The target is dynein light chain roadblock, and the sequence used may be one domain of it.

Target sequence: MVDVDETIKRIQSQKGVLGVLIMDVCGRPIRSTFDDESTAQYADRLHELCEKSRNVVKDLDQTNDLSFLRMRTKNNEIIIAPDRDYLIAVVSNKST

The starting binder is an antibody Fv, with heavy-chain residues marked H:, light-chain residues marked L:, and each chain numbered straight through from its first residue: VH: EVQLVESGGGLVQPGGSLRLSCAASGFTLSNYYMHWVRQAPGKGLEWVASILAGLSVKYYADSVKGRFTISADTSKNTAYLQMNSLRAEDTAVYYCARELIIDDGTPTYALGYWGQGTLVTVSS VL: DIQMTQSPSSLSASVGDRVTITCRASQSVSDHLAWYQQKPGKAPKLLIYSASNLQSGVPSRFSGSRSGTDFTLTISSLQPEDFATYYCQQQKGRILTFGQGTKVEIK

Folding the sequences together gives this model.
């Protein structure tokens, strides 16, 4: 079966990817390439952001749903995407 | 084939300490969220703590935060609950439990496997 | 914090009766609600996961459903071995919350 371990390996191997975090829909970490402290902080903050963003999308159009978030920061890029029963967060270099 | 066996319960005075163990077999403990759930005599179920040992992720109920520490020894496939500063209201049967994961790794957030429980009595 | 209000707290019923137990969440939640059966002196046993899915080995007379924030466990035809206490359980974020329990007694 395709599982989260295969998914995280495939994503981590892509050029420019600095790290991958897979969370469940409750915001709990499932797999991570980050250290333990970063994993906890990323899971907490990115899940909250995703939930708030999903609420905004629903408030604006109840028939719509969030497909992904892309944030470009001073130092990097962060993508958060739902994938079935998980949330996948990818931190990468800006060169996209 | 999944089995969970708690141990380490007993009688302890208020302010004392105990360490509970949850020996797991039939699966690799570090791959799953493991939980401690307690039940005071004649009362309902209360969640206490959770761990994902593979990532050192730990969560605690407010009622035990600062007093209890969940941990695991992955080489022994065993989870632990260190209970300090015990109070009379901590008297309960303590269960360890593993989440049910179905089919292709889909989480259910339900506790599919339970140990038999170990009794902790906090009394003068 | 999610609070789970389970009703009734106890009930008595005859063998063959249809029994319904309700668990109400204080906030809108996903379908991630479970039902457990617990007999005296035993650990809880999972019956239903994800609101409506029957756990392996559980008799088909047990079923679960959801309407908004109300979740229901139904026993379509009560059997003598169904004498037990039943708990619902929800997870939101990192917190697991159990209902207070419903004791089912057989007349």
């Amino acid at each position: 079966m395709v599982d989260v371990d295969e998914t995280i390996k495939r994503i981590q191997s892509q050029k420019g990817v600095l790290g991958v975090l897979i969370m469940d829909v409750c915001g709990r970490p499932i797999r991570s390439t980050f250290d333990d402290e970063s994993t906890a902080q990323y899971a907490d903050r990115l899940h909250e952001l995703c939930e708030k963003s999903r609420n905004v999308v629903k408030d604006l159009d109840q028939t719509n749903d969030l497909s992904f978030l892309r944030m470009r920061t001073k130092n990097n890029e962060i993508i958060i995407a739902p994938d079935r029963d998980y949330l996948i967060a990818v931190v990468s270099n800006k060169s996209t | 084939e999944v089995q969970l066996v708690e141990s380490g319960g007993g009688l302890v005075q208020p302010g004392g300490s105990l360490r509970l163990s949850c020996a797991a077999s039939g699966f690799t403990l570090s791959n799953y969220y493991m939980h401690w759930v307690r039940q005071a005599p004649g009362k309902g179920l209360e969640w206490v703590a959770s761990i994902l040992a593979g990532l050192s992720v730990k969560y605690y109920a407010d009622s035990v935060k600062g007093r209890f520490t969940i941990s695991a020894d992955t080489s022994k496939n065993t989870a632990y609950l260190q209970m300090n500063s015990l109070r009379a209201e901590d008297t309960a049967v303590y269960y360890c439990a593993r989440e049910l994961i179905i089919d292709d790794g889909t989480p259910t957030y339900a506790l599919g496997y339970w140990g038999q429980g170990t009794l902790v009595t906090v009394s003068s | 914090d999610i609070q789970m209000t389970q009703s009734p707290s106890s009930l008595s019923a005859s063998v063959g009766d249809r029994v319904t137990i309700t668990c109400r969440a204080s906030q809108s939640v996903s379908d991630h609600l479970a039902w457990y059966q617990q007999k005296p002196g035993k650990a809880p046993k999972l019956l239903i996961y994800s609101a409506s899915n029957l756990q392996s080995g559980v008799p088909s007379r047990f079923s679960g459903s959801r309407s908004g924030t109300d979740f229901t466990l139904t026993i379509s035809s009560l059997q003598p071995e169904d004498f037990a206490t039943y708990y619902c359980q929800q997870q939101k974020g990192r917190i697991l919350t159990f209902g207070q329990g419903t004791k089912v007694e057989i007349k």

Everything said here about structure or binding was computed, and none of it was measured in a laboratory.

The first candidate carried H:Ser56→Gly, in the second heavy-chain loop (CDR-H2). Put simply, this mutation was predicted to make the binder hold the target far less tightly, so the starting design remained the best design so far. H:Ser56 had hydrogen-bonded to the target's Asp36, on a helix. The variant's own pose was too uncertain to read contacts from. Glycine has no side chain with which to replace that hydrogen bond, which probably contributed to the loss.

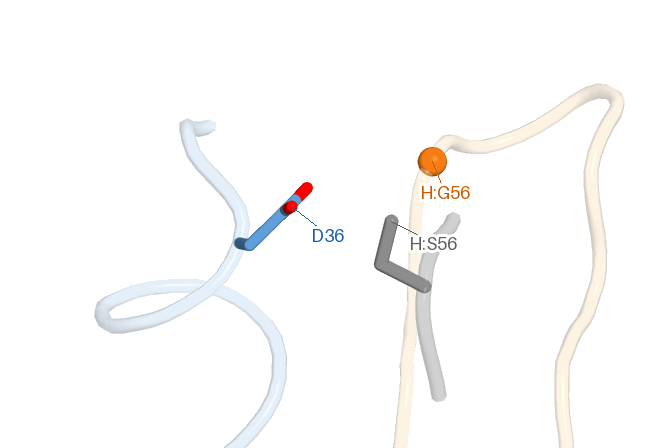
Close-up of H:Ser56→Gly beside the target's Asp36, with the old side chain in gray, the new one in orange and the target in blue. Dashes in these pictures mark polar contacts in a single prediction; some don't hold up in repeat predictions, and the text doesn't count them.

The second candidate carried H:Tyr59→Asp, also in CDR-H2. H:Tyr59→Asp, when placed in the best design so far, was predicted to shift binding unfavorably, and it was not kept. The tyrosine had rested against the target's Arg28, a loop residue. No reliable pose was obtained for the aspartate. Its negative charge might have been expected to attract Arg28, but that evidently did not make up for what was lost, perhaps the broad aromatic surface.

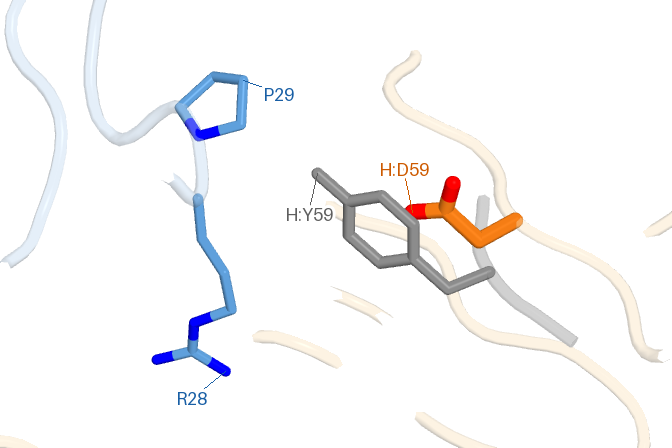
Close-up of H:Tyr59→Asp, with Arg28 and Pro29 of the target.

The third candidate tried H:Tyr59→Gln at the same position. Under H:Tyr59→Gln, predicted affinity for the target went down by a large margin, and the mutation was dropped. The starting contact was again the tyrosine against the target's Arg28, and again the new pose was not dependable. Glutamine is polar and uncharged, and like aspartate it has no ring. Losing the aromatic group is therefore an explanation that would fit both results.

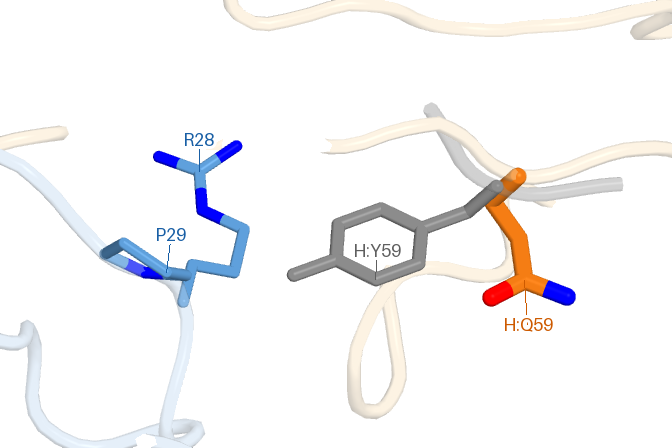
Close-up of H:Tyr59→Gln, with Arg28 and Pro29 of the target.

The fourth candidate carried H:Leu55→Gln, near the middle of CDR-H2. Carrying H:Leu55→Gln, the binder was expected to be weaker than the best design so far, which stayed unchanged. H:Leu55 had nestled against four target residues in a row: Pro29, Ile30, Arg31 and Ser32, running from a loop into a strand. The glutamine's placement could not be trusted. A likely reason for the loss is that a polar amide is a poorer partner than leucine for greasy neighbors such as Pro29 and Ile30.

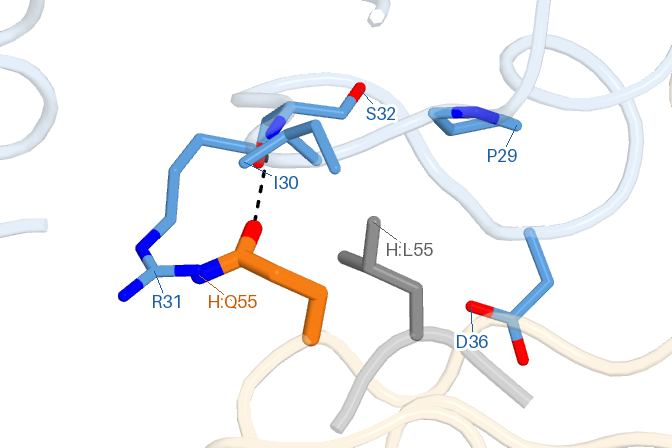
Close-up of H:Leu55→Gln, with Pro29, Ile30, Arg31, Ser32 and Asp36 of the target.

The fifth candidate carried H:Tyr109→Asn, in the third heavy-chain loop (CDR-H3). For the H:Tyr109→Asn variant, predicted affinity for the target rose relative to the best design so far, and it became the new best. The tyrosine had lain against the target's Asp24, Val25, Cys26 and Arg28, and its side chain had hydrogen-bonded to the backbone of Val25. The asparagine showed just one hydrogen bond, to Arg28. Fewer contacts do not explain a gain, although a small polar side chain may suit a spot lined by the charged Asp24 and Arg28.

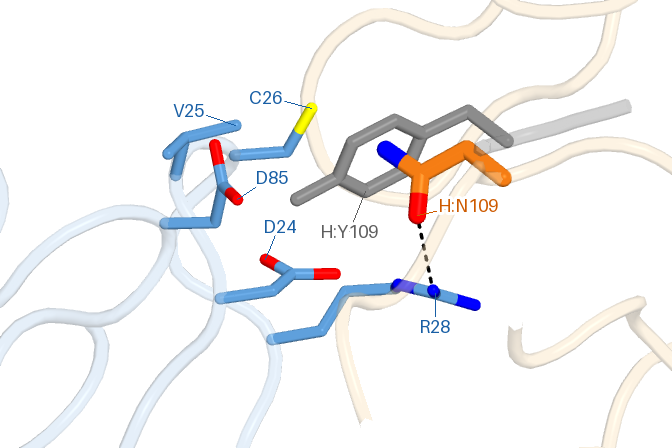
Close-up of H:Tyr109→Asn, with Asp24, Val25, Cys26, Arg28 and Asp85 of the target.

The next candidate combined H:Asn31→Asp in CDR-H1, H:Thr106→Lys in CDR-H3 and L:Leu96→Met in CDR-L3. Put simply, the trio was predicted to make the binder hold the target less tightly, and it was set aside. H:Thr106 had touched the target's Asp85, and the lysine kept that contact and added a salt bridge. Position H:31 only grazed the target before and after, and L:96 did not reach it. Elsewhere, H:Ser56 lost its hydrogen bond to Asp36, H:Tyr59 lost Arg28, and H:Asn109 switched its hydrogen bond from Arg28 to Asp24. Those losses may have outweighed the new salt bridge, but the three mutations cannot be judged separately.

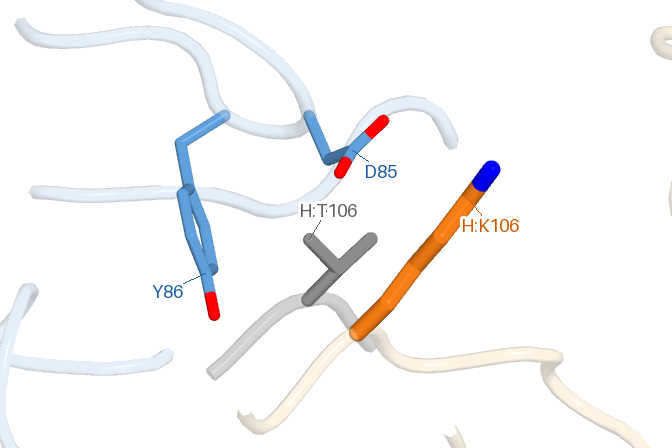
Close-up of H:Thr106→Lys, with Asp85 and Tyr86 of the target.

The next candidate carried H:Asp104→Tyr, in CDR-H3. H:Asp104→Tyr, when placed in the best design so far, was predicted to leave binding about where it was, so it was not carried forward. The aspartate had made only slight contact with the target's Met1 and Val2. The tyrosine lay against Met1, Val2 and Asp3, and the backbone at this position hydrogen-bonded with that of Val4. H:Asn109 also gained contact with Arg28, while H:Tyr33 lost contact with Pro29. The contacts do not show why so much new surface brought no predicted gain.

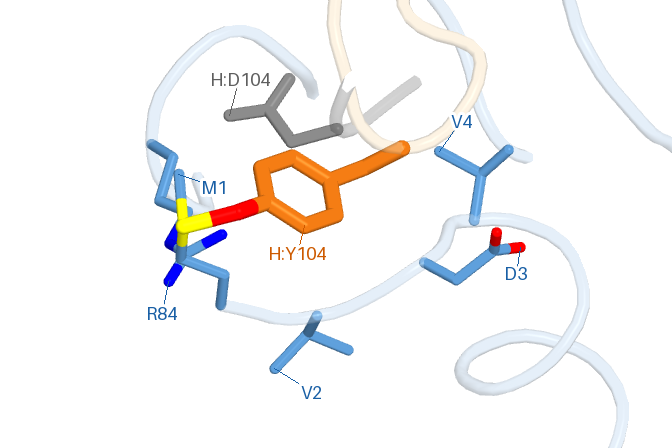
Close-up of H:Asp104→Tyr, with the old binder laid onto the new pose and Met1, Val2, Asp3, Val4 and Arg84 of the target.

The next candidate combined H:Leu55→Ile and H:Tyr59→Ala in CDR-H2 with L:Gly93→Trp in CDR-L3. Under these three mutations, predicted affinity for the target went down by a large margin, and none was kept. H:Leu55 had covered Pro29 through Ser32 of the target, H:Tyr59 had rested on Arg28, and L:Gly93 had lightly touched Cys26 and Arg28. No dependable pose showed what replaced them. Alanine removes the ring at H:59, which may have hurt here as other ringless residues did, but the share owed to each mutation is unknown.

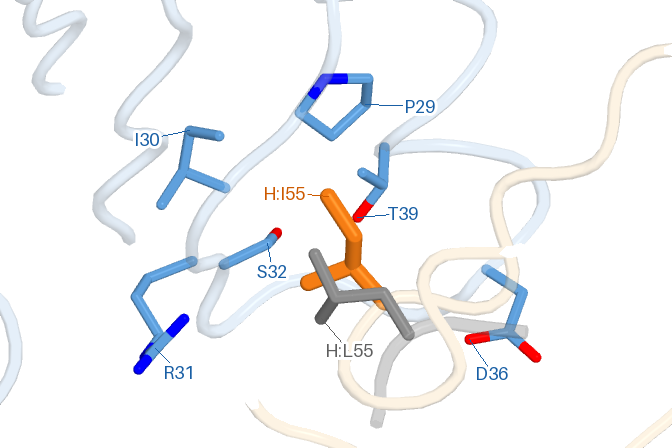
Close-up of H:Leu55→Ile, laid onto the earlier design's pose, with Pro29, Ile30, Arg31, Ser32, Asp36 and Thr39 of the target.

The next candidate carried L:Arg94→Lys, in CDR-L3. Carrying L:Arg94→Lys, the binder was expected to be stronger than the best design so far, and it took over that place. The arginine had formed a salt bridge with the target's Asp44, on a helix, and the lysine formed one too. Both side chains are positively charged and suit an acidic partner. The listed contacts therefore do not explain why lysine was favored.

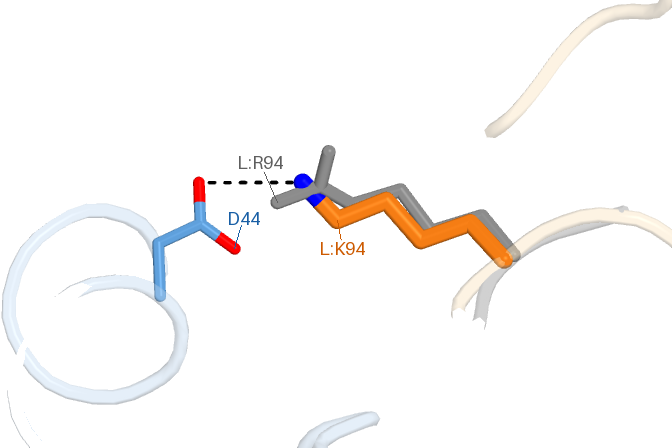
Close-up of L:Arg94→Lys, with Asp44 of the target.

The next candidate combined H:Tyr59→His in CDR-H2, H:Glu99→Thr in CDR-H3 and L:His32→Phe in CDR-L1. For this triple variant, predicted affinity for the target fell far below that of the best design so far, which was retained. H:Tyr59 had rested on the target's Arg28, and H:Glu99 had formed a salt bridge with the same residue. L:His32 had touched Val25 and hydrogen-bonded to Asp85. The new contacts could not be read with confidence. Threonine carries no charge to pair with Arg28, a plausible part of the loss, though the mutations were not tested apart.

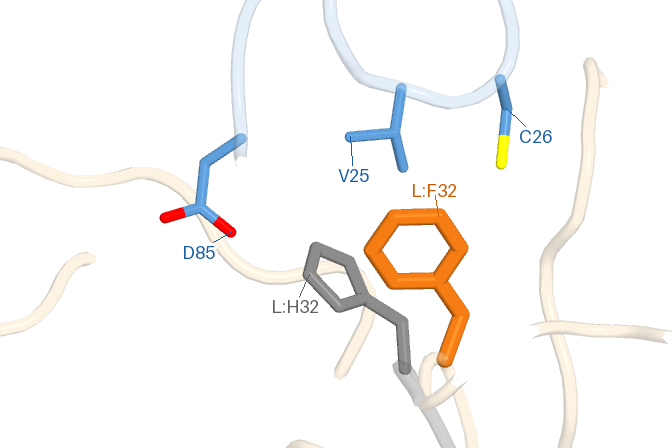
Close-up of L:His32→Phe, laid onto the earlier design's pose, with Val25, Cys26 and Asp85 of the target.

The next candidate combined H:Tyr59→Pro in CDR-H2 with H:Asp104→Thr and H:Asn109→Asp in CDR-H3. Put simply, the three together were predicted to make the binder hold the target far less tightly, and they were rejected. Beforehand, H:Tyr59 rested on the target's Arg28, H:Asp104 lightly touched Met1, Val2 and Asp3, and H:Asn109 hydrogen-bonded to Asp24. The variant's pose was too uncertain to compare. One possible factor is that an aspartate at H:109 would bring negative charge toward the like-charged Asp24, but the combination hides each mutation's effect.

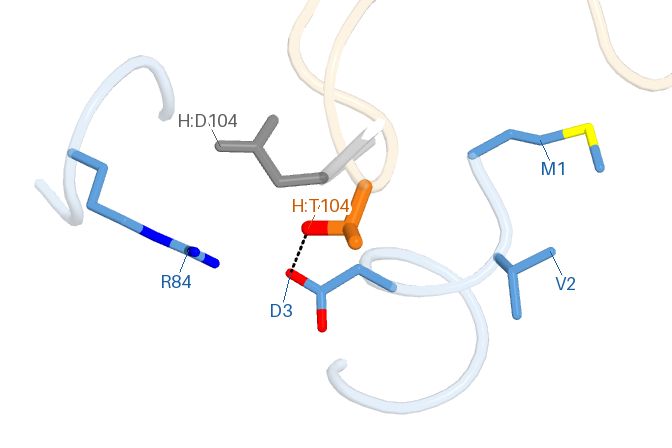
Close-up of H:Asp104→Thr, with Met1, Val2, Asp3 and Arg84 of the target.

The next candidate combined H:Asp104→Gly and H:Thr106→Arg in CDR-H3 with L:His32→Leu in CDR-L1. These mutations, when placed in the best design so far, were predicted to shift binding favorably, and all three were carried forward. At H:104, slight contact with Met1, Val2 and Asp3 gave way to a backbone-to-backbone hydrogen bond with the target's Val4. H:Thr106 had touched Asp85; the arginine formed a salt bridge with Asp85, lay against Tyr86 and hydrogen-bonded to Tyr86 through its own backbone, despite sitting near the like-charged Arg84. L:Leu32 kept contact with Val25 but lost the histidine's hydrogen bond to Asp85. The added contacts in CDR-H3 may account for the gain, but no single mutation can be credited.

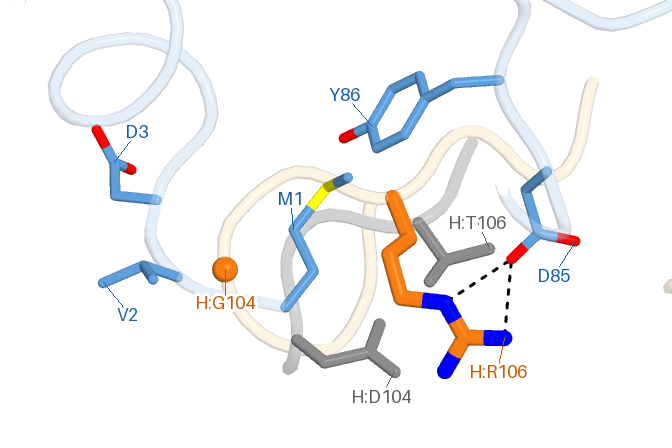
Close-up of H:Asp104→Gly and H:Thr106→Arg, with Met1, Val2, Asp3, Asp85 and Tyr86 of the target.

The next candidate carried H:Tyr33→Glu, in CDR-H1. Under H:Tyr33→Glu, predicted affinity for the target went down by a large margin, and the tyrosine stayed. It had lain against the target's Arg28, while its side chain hydrogen-bonded to the backbone of Pro29. The glutamate's pose was not reliable. As at H:59, a negative charge near Arg28 did not compensate for the missing tyrosine, perhaps because the aromatic surface matters more.

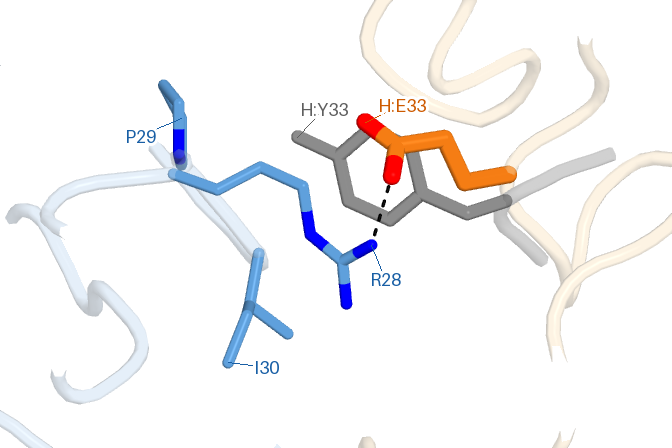
Close-up of H:Tyr33→Glu, with Arg28, Pro29 and Ile30 of the target.

The next candidate carried H:Asp103→Ser, in CDR-H3. Carrying H:Asp103→Ser, the binder was expected to be about as strong as the best design so far, and the mutation was not adopted. The aspartate had only brushed the target's Met1, and the serine made no lasting contact at all. With so little at stake there, a near-neutral result is unsurprising.

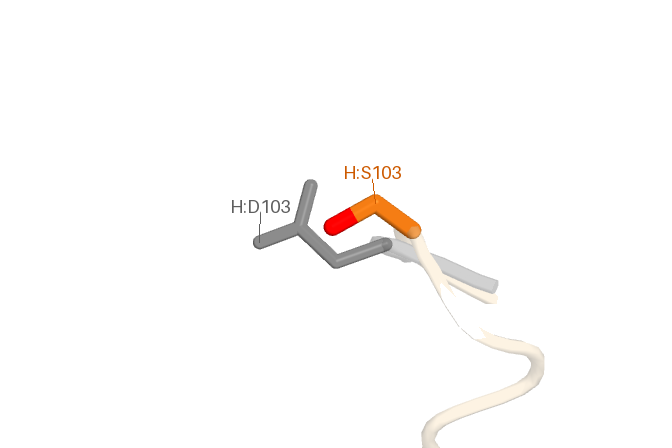
Close-up of H:Asp103→Ser, with no target residue near enough to be drawn.

The next candidate combined H:Leu55→Ala in CDR-H2, H:Asn109→Ser in CDR-H3 and L:Ser30→Gly in CDR-L1. For this triple variant, predicted affinity for the target fell far below that of the best design so far, and it was discarded. H:Leu55 had covered the target's Pro29, Arg31 and Ser32, whereas the alanine scarcely met Asp36. H:Asn109 had hydrogen-bonded to Asp24, and the serine bonded to Arg28 instead. L:30 lacked steady contact either way. L:Lys94 gained contact with Gly27, but H:Gly105 lost its backbone hydrogen bond to Tyr86 and H:Pro107 its contact there. Alanine is probably too small to fill leucine's place, though the other changes also clouded the result.

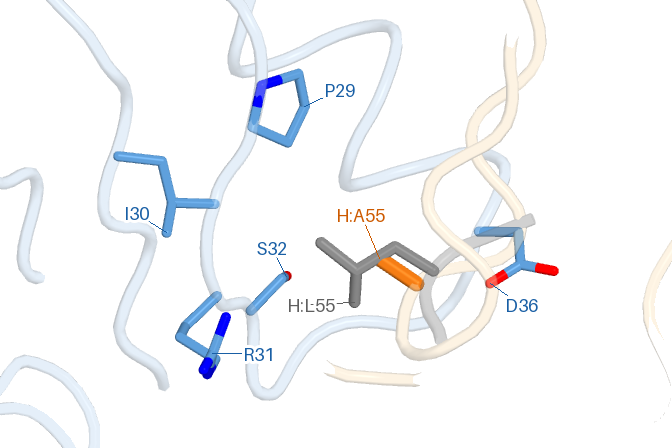
Close-up of H:Leu55→Ala, with Pro29, Ile30, Arg31, Ser32 and Asp36 of the target.

The next candidate carried H:Tyr33→Arg, returning to CDR-H1. Put simply, this mutation was predicted to make the binder hold the target far less tightly, so H:Tyr33 was retained. The contacts at risk were those with the target's Arg28 and the backbone of Pro29, and the arginine's pose could not be trusted. Arginine would bring like charge toward Arg28, but glutamate, of opposite charge, had also fared badly. The loss of the tyrosine ring is the inference that covers both.

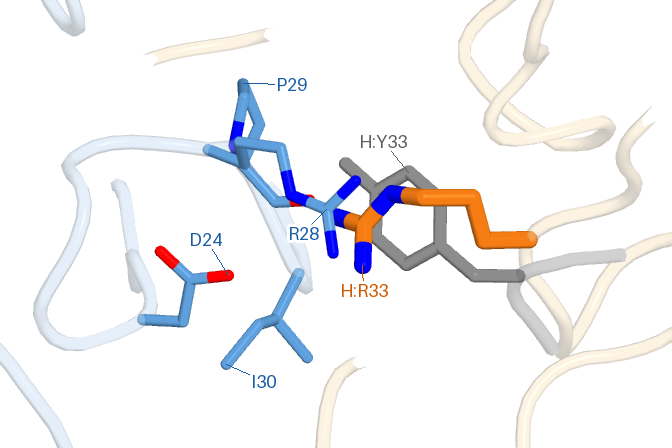
Close-up of H:Tyr33→Arg, with Asp24, Arg28, Pro29 and Ile30 of the target.

The next candidate carried H:Asp103→Lys, in CDR-H3. H:Asp103→Lys, when placed in the best design so far, was predicted to leave binding about where it was, and it was not adopted. The aspartate's faint touch on the target's Met1 disappeared, and the lysine found no steady partner. Neighboring H:Gly104 gained a backbone hydrogen bond to Tyr86, without a clear predicted benefit. Even a reversal of charge mattered little here, probably because the side chain sits away from the target.

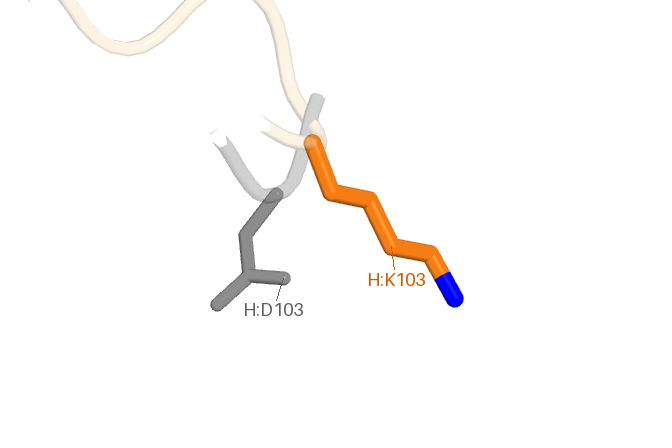
Close-up of H:Asp103→Lys, with no target residue near enough to be drawn.

The next candidate carried H:Pro107→Leu, in CDR-H3. Under H:Pro107→Leu, predicted affinity for the target went down, and the proline was kept. It had touched the target's Asp24, Ile30 and Tyr86, while the leucine held on only to Ile30. H:Arg106 gained contact with Asp85, L:Lys94 gained Gly27, and H:Asn109 exchanged its hydrogen bond to Asp24 for one to Arg28. H:Gly105 lost its backbone hydrogen bond to Tyr86. Both residues are nonpolar, so the loss probably reflects a difference in shape more than in greasiness.

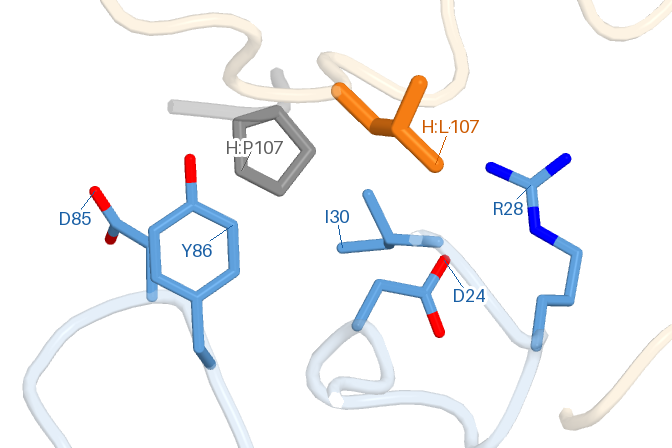
Close-up of H:Pro107→Leu, with Asp24, Arg28, Ile30, Asp85 and Tyr86 of the target.

The best design overall was therefore the one that combined H:Tyr109→Asn, L:Arg94→Lys, H:Asp104→Gly, H:Thr106→Arg and L:His32→Leu. It was predicted to bind far more strongly than the starting design, with a confidently modelled interface.

Final binder sequence: VH: EVQLVESGGGLVQPGGSLRLSCAASGFTLSNYYMHWVRQAPGKGLEWVASILAGLSVKYYADSVKGRFTISADTSKNTAYLQMNSLRAEDTAVYYCARELIIDGGRPTNALGYWGQGTLVTVSS VL: DIQMTQSPSSLSASVGDRVTITCRASQSVSDLLAWYQQKPGKAPKLLIYSASNLQSGVPSRFSGSRSGTDFTLTISSLQPEDFATYYCQQQKGKILTFGQGTKVEIK

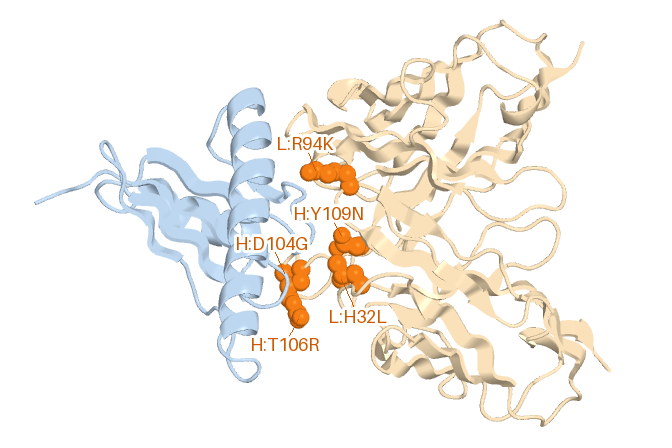
The whole final complex, with the target in pale blue, the binder in pale orange and the side chains that differ from the start shown as orange spheres.

Taken together, the predictions favored a binder that keeps tyrosine at H:33 and H:59, where both rings rest on the target's Arg28. Neither acidic nor other polar replacements made up for a missing tyrosine in the single-mutation tests. At H:55 they favored leucine against the Pro29 to Ser32 stretch: glutamine alone was worse, while isoleucine and alanine failed only in company. H:56 needed a side chain able to hydrogen-bond to Asp36, so glycine is best avoided, and H:107 favored proline over leucine.

Charge called for more care. A positive residue at L:94 suited Asp44, with lysine preferred to arginine. H:Glu99 paired with Arg28, but its replacement was tested only in a losing combination. At H:109, asparagine was favored over tyrosine, while aspartate and serine remain unresolved. Glycine at H:104, arginine at H:106 and leucine at L:32 worked as a set, so their separate worth is unknown; lysine at H:106 also reached Asp85, yet its combination lost. H:103 tolerated serine and lysine, making it a poor place to look for gains. Above all, the predictions advise against giving up the CDR-H1 and CDR-H2 contacts around Arg28 and the neighboring strand for a new charge elsewhere.